Biochemist: Which surface of the target does this binder cover?

Structural biologist: The target is a glutaredoxin-like protein from Agaricomycotina. The binder covers a patch made largely of loops, with neighbouring strand and helix residues. The structures and binding effects are all computed, so they would need testing at the bench.

Biochemist: The target sequence is: MCRAARLPRLTLYTGPFCSLCDTAKAELAKVQLQSPFHLTLVDIHAPGAEHEKWRRLYQYDIPVLHLEGRRVMKHRVEGERLVQKLDEWRRAWEAGEVREAEVGGGVEVPEGEKKK

The starting binder is: GSPPGSMSMEELIEEFQKYYDPDEIDVDESGAKSLEDFLEIQKDEIRVISKNMLRVHGVTNLSEKEIEEVVNYLFEKYRKRIIEVWREAMRKQ

The two are predicted to dock like this:
Amino acid sequence: MCRAARLPRLTLYTGPFCSLCDTAKAELAKVQLQSPFHLTLVDIHAPGAEHEKWRRLYQYDIPVLHLEGRRVMKHRVEGERLVQKLDEWRRAWEAGEVREAEVGGGVEVPEGEKKK
Amino acid sequence: GSPPGSMSMEELIEEFQKYYDPDEIDVDESGAKSLEDFLEIQKDEIRVISKNMLRVHGVTNLSEKEIEEVVNYLFEKYRKRIIEVWREAMRKQ
């Protein structure tokens, strides 16, 4: 069974004064040309309870990259590995193997990231 | 806590351990080609966390050498457990 195609959703957690974050954004731009995705940038230092949660989790790890709500990379974006993960997600999505909660664009915190 | 712009080594170690746990490492996702490669990857992760932590707490004016000394200290603290984590993952292959 196939679902209608949609772009995989990436979220990059960033902050001000973060050269590694700038490098990650540049790498994401290169990956976009090869394997399209939707990108949301989250500034972990923005005001709000949700941003405070991400700040506590990731303040020493930015940039942090999530794919469909799951953390897949931190500190840097590894382009070739990311293309592989995006392609794996596309195959699973089209095969109907991805859970409905991910269709809504929810962001999940992997269990290991709740160490705070 | 420490005043803005400072952080004791004790405070640094205590804060660091909240963000680095060898037991949560996914060895297969690390991309490591060998134990030596894995150790280098982990040291780099410790370096990124340490530099970010110093920045967040306003610790400036440490030389690159001084920062690397902090990184080496932390890496040696975890080295044995990092090796054990690698070996456990390799046995399961």

Each variant is compared with the parent sequence, meaning the best design so far. Lys18, in the binder's first helix, only grazes target Lys116. True or false: with K18Y, predicted binding falls below the parent's.

Structural biologist: True, by a wide margin. The variant cannot be placed on the target with confidence. So faint an original contact does not explain the loss.

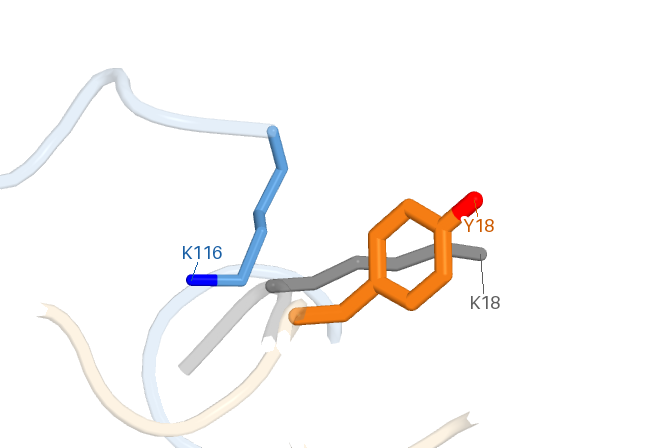
K18Y laid onto the parent's pose near target Lys116, with the old side chain gray, the new one orange and target residues blue. The close-ups each come from a single predicted structure, whose polar contacts are dashed; some don't hold up in repeat predictions, and the text doesn't count them.

Biochemist: Lys51, in the binder's second helix, has no steady target contact. What does K51R do to predicted binding strength?

Structural biologist: It increases. Arg51 keeps the positive charge and has no steady contact either, so any benefit is presumably indirect. K51R joins the parent sequence.

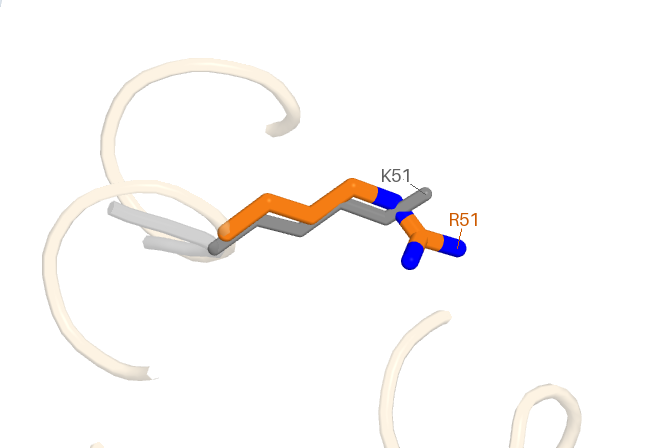
K51R, with no target residue close enough to draw.

Biochemist: Binder loop residue Glu24 also lacks a regular partner on the target. Would swapping the parent for E24Y improve our hit?

Structural biologist: No, it is a predicted setback. Tyr24 rests against target Lys115, but binder Tyr19 trades its hydrogen bond to target Asp61 for one to Gln59, and other packing shifts. The ring may disturb the fit nearby.

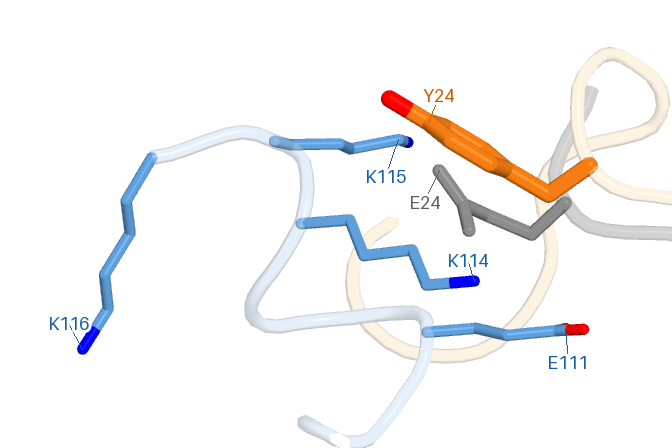
E24Y with target Glu111, Lys114, Lys115 and Lys116.

Biochemist: Tyr19, in the binder's first helix, lies against target Tyr60 and Asp61 and hydrogen-bonds to the latter. Does Y19K compromise recognition?

Structural biologist: Yes, predicted recognition suffers. Lys19 still touches Tyr60 but does not engage Asp61. Losing that link may be the cost, despite new polar contacts from binder Glu29 and Arg55.

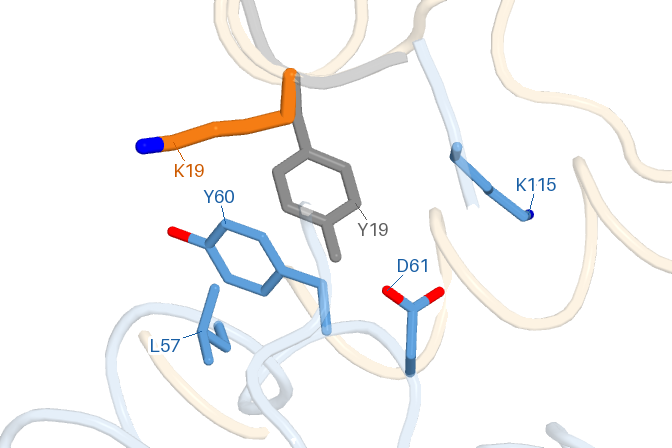
Y19K with target Leu57, Tyr60, Asp61 and Lys115.

Biochemist: Gln42, in the binder's second helix, makes no lasting target contact. Rank Q42M against the parent: which is expected to bind more strongly?

Structural biologist: The variant appears stronger. Met42 stays off the target too, though binder Glu29 gains a salt bridge with target Arg71. Methionine suits helices and might steady the binder, but that is conjecture. The parent now carries K51R+Q42M.

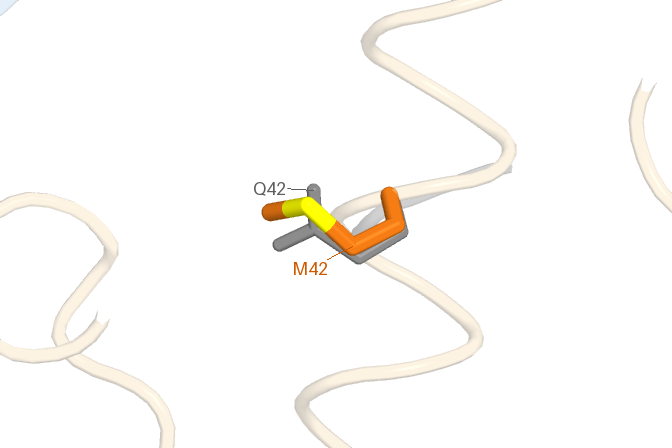
Q42M, with no target residue within drawing range.

Biochemist: Tyr20, in a binder loop, has no consistent hold on the target. True or false: Y20R weakens predicted binding.

Structural biologist: False; it is expected to bind about as well. Arg20 forms a salt bridge with target Asp61 but also approaches the positive Lys74, so attraction and repulsion may cancel. The parent keeps tyrosine.

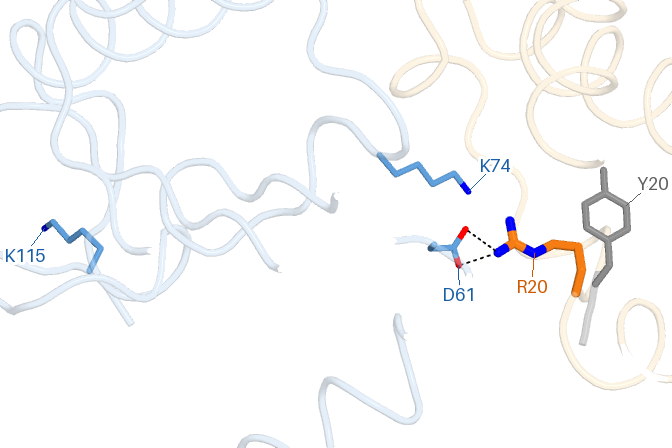
Y20R with target Asp61, Lys74 and Lys115.

Biochemist: Ile49, in the binder's second helix, sits against target His75. How does I49A affect binding strength?

Structural biologist: Predicted strength drops sharply. Ala49 has no steady contact, and binder Arg55 loses its packing against target Cys18. A methyl group is probably too small to cover the histidine ring.

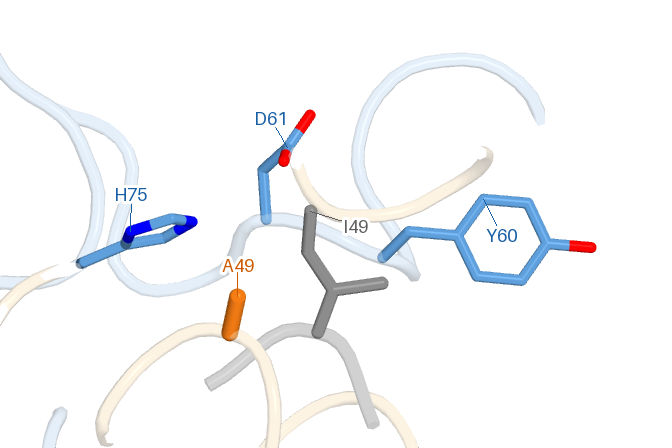
I49A with target Tyr60, Asp61 and His75.

Biochemist: Back to binder Glu24, which has no steady partner. Would E24K be an improvement on the parent?

Structural biologist: No, the prediction is a lateral move, so it is not kept. Lys24 finds no partner either. Charge here seems to matter little, which suggests that the earlier tyrosine's trouble was its bulky ring.

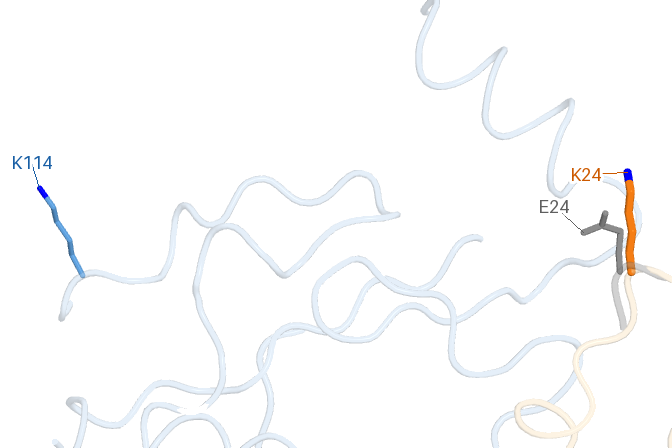
E24K with target Lys114.

Biochemist: In the parent that includes Met42, binder Tyr19 still touches target Tyr60 and hydrogen-bonds to Asp61. Does Y19K compromise recognition in this background?

Structural biologist: No, predicted recognition is essentially unaffected. This time Lys19 both touches Tyr60 and forms a salt bridge with Asp61. Together, the two results suggest that lysine can stand in when it engages Asp61, though it offers no gain. Tyrosine stays.

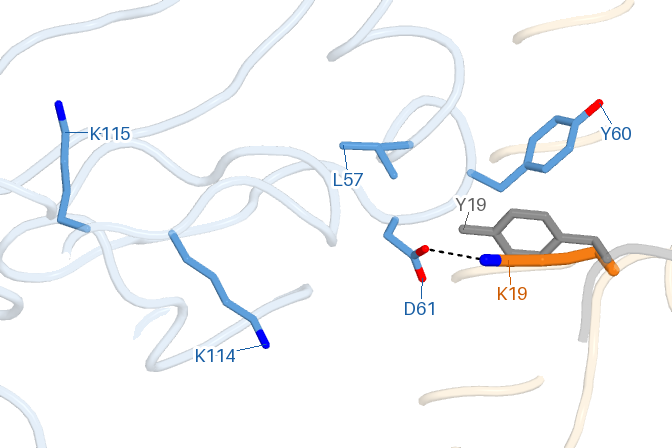
Y19K with target Leu57, Tyr60, Asp61, Lys114 and Lys115.

Biochemist: Val56, in the binder's second helix, nestles against target Gln59 and Tyr60. Which ranks higher for predicted binding, V56Q or the parent?

Structural biologist: The parent. Gln56 keeps Tyr60 and reaches a hydrogen bond with target His45, but no longer packs against Gln59. A compact nonpolar side chain likely fits this spot better than a long polar one.

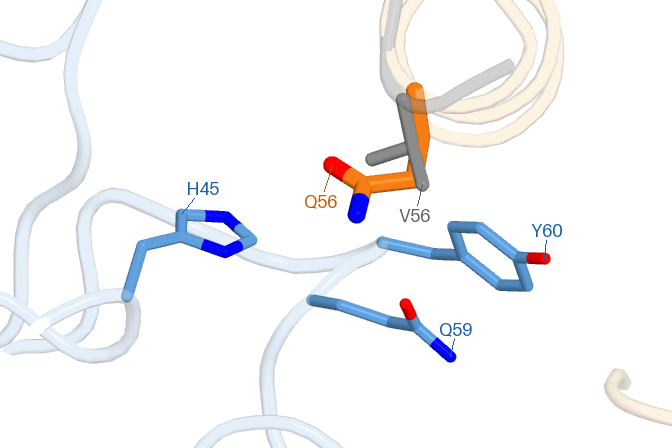
V56Q with target His45, Gln59 and Tyr60.

Biochemist: Binder loop residue Asp23 makes no persistent target contact. True or false: with D23Y, the binder is expected to hold on less well.

Structural biologist: False; predicted binding is about level. Tyr23 also stays clear of the target, which probably explains the indifference. The parent is unchanged.

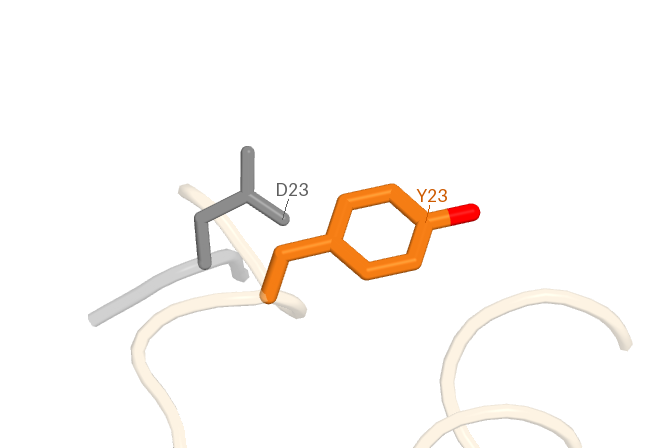
D23Y, with no target residue near enough to show.

Biochemist: Glu29, in a binder loop, forms a salt bridge with target Arg71, lies against Val72 and Met73, and hydrogen-bonds to Arg81 through its backbone. What is the impact of E29K?

Structural biologist: Predicted binding decreases steeply, and no reliable bound arrangement emerges. A positive side chain beside two target arginines would likely turn attraction into repulsion.

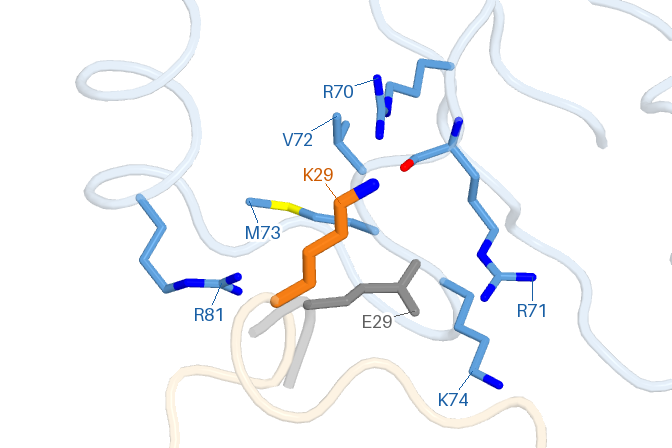
E29K laid onto the parent's pose, with target residues including Arg71, Val72, Met73 and Arg81.

Biochemist: Take the same glutamate, with the same contacts. Would swapping in E29D improve our hit?

Structural biologist: No, it is a predicted step back, though a smaller one. Asp29 keeps the backbone bond and forms a salt bridge with target Arg81, but loses Arg71, Val72 and Met73. Charge alone seems insufficient; glutamate's extra methylene probably supplies reach and packing.

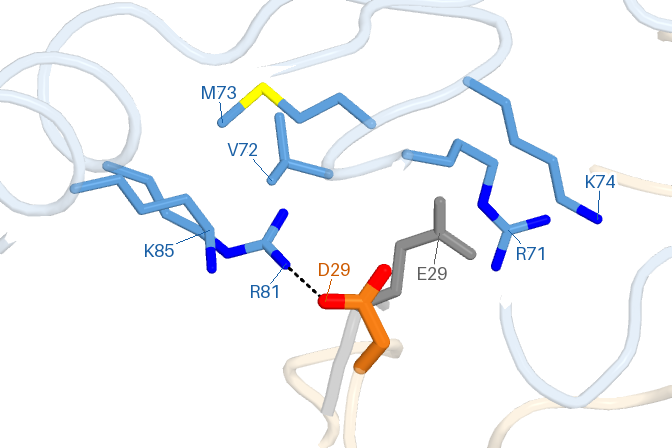
E29D with target residues including Arg71, Val72, Met73 and Arg81.

Biochemist: Return to binder Ile49, against target His75. Does I49S compromise recognition?

Structural biologist: Yes, it is computed to be weaker, though less drastically than with alanine. Ser49 merely brushes target Tyr60, Asp61 and His75. Both small residues give up the packing, which points to a need for bulk; why serine costs less is unclear.

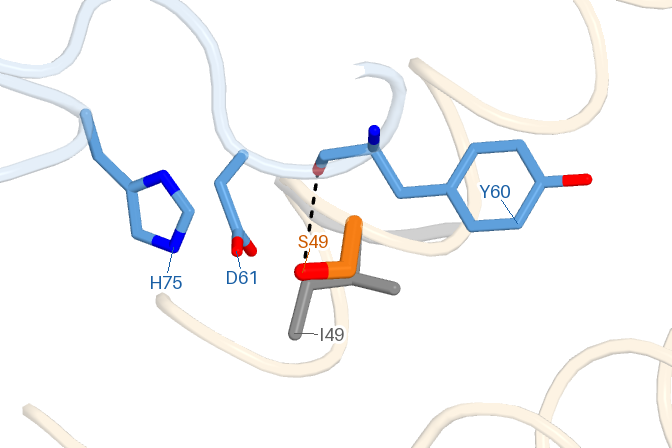
I49S with target Tyr60, Asp61 and His75.

Biochemist: Asp21, in a binder loop, has no stable target contact. How does D21E rank against the parent in predicted binding?

Structural biologist: They look equivalent. Glu21 keeps the charge and still finds no partner, so the added length apparently achieves little. Aspartate remains.

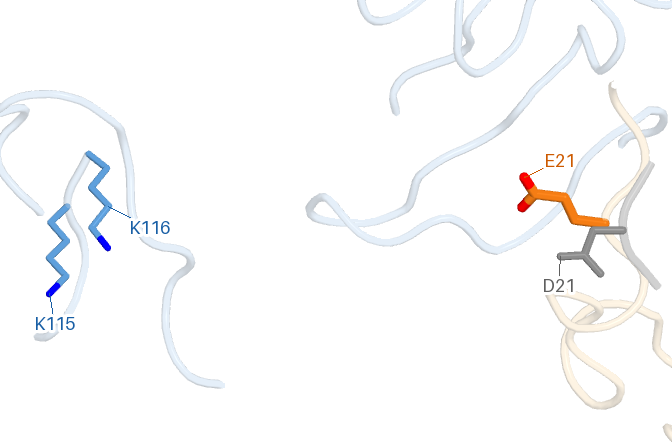
D21E with target Lys115 and Lys116.

Biochemist: Glu45, in the binder's second helix, pairs with target Lys74 in a salt bridge and leans on His75. True or false: E45L lowers predicted binding.

Structural biologist: True, and severely: the prediction settles on no trustworthy complex. Leucine can form neither salt bridges nor side-chain hydrogen bonds, so it probably suits this positively charged loop poorly.

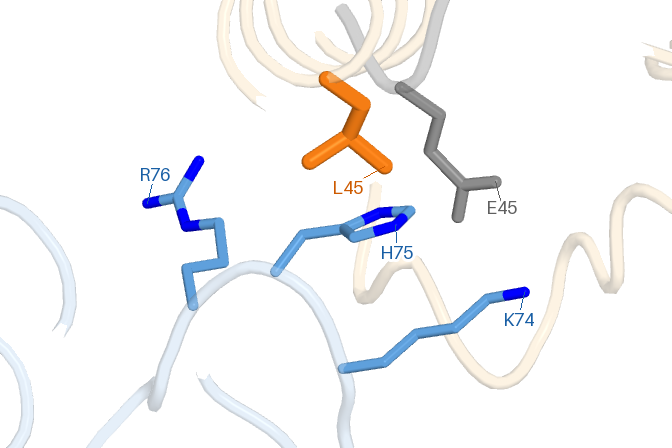
E45L with target Lys74, His75 and Arg76.

Biochemist: Again from binder Glu45, touching target Lys74 and His75, what does E45D do to binding strength?

Structural biologist: Predicted strength increases. Asp45 still leans on His75, adds a hydrogen bond to it, and moves its salt bridge from Lys74 to Arg76. Binder Arg55 also gains a hydrogen bond to the backbone of target Gln59. The shorter acid seems to place its charge better along this loop. E45D is kept.

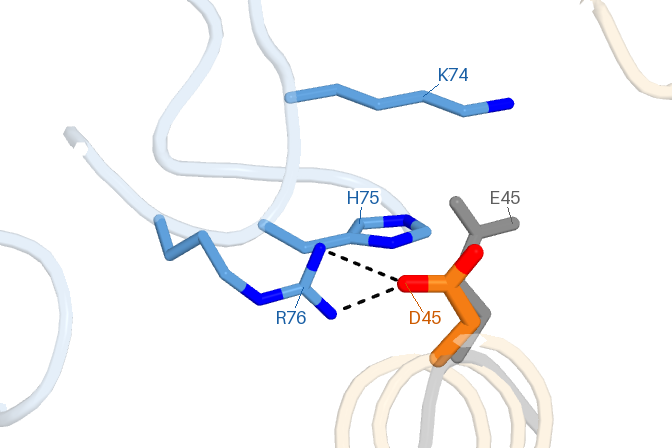
E45D with target Lys74, His75 and Arg76.

Biochemist: Which design is best overall?

Structural biologist: The one carrying K51R+Q42M+E45D. It is predicted to bind far better than the starting binder, with a confidently modelled interface.

Its sequence is: GSPPGSMSMEELIEEFQKYYDPDEIDVDESGAKSLEDFLEIMKDDIRVISRNMLRVHGVTNLSEKEIEEVVNYLFEKYRKRIIEVWREAMRKQ

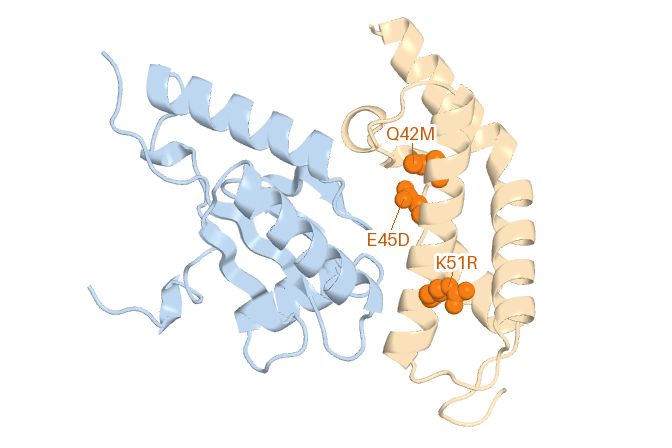
The final complex, with the target pale blue, the binder pale orange and the side chains changed by Q42M, E45D and K51R as orange spheres.

Biochemist: So what does this target want from a binder?

Structural biologist: The predictions favor acids facing its basic residues, with length matched to the site. At binder position 29, glutamate reaches target Arg71. At position 45, aspartate engages target His75 and Arg76, alongside binder Asp44, which also pairs with Arg76.

They also favor nonpolar packing: binder Ile49 and Val48 against target His75, and binder Val56 against target Gln59 and Tyr60. Position 19 seems to need a side chain that touches target Tyr60 and bonds to Asp61. Binder Glu15, Asn52, Met53 and His57 also surround Tyr60, and binder Arg55 covers target Phe17, Cys18 and Ile62, although these positions, like 44 and 48, are untested by replacement.

Away from the contacts, the predictions favor binder Arg51 and Met42 for uncertain reasons, while the replacements at 20, 21 and 23 change little. They argue against lysine or aspartate at binder position 29, leucine at 45, small residues at 49, glutamine at 56, and tyrosine at 18 or 24.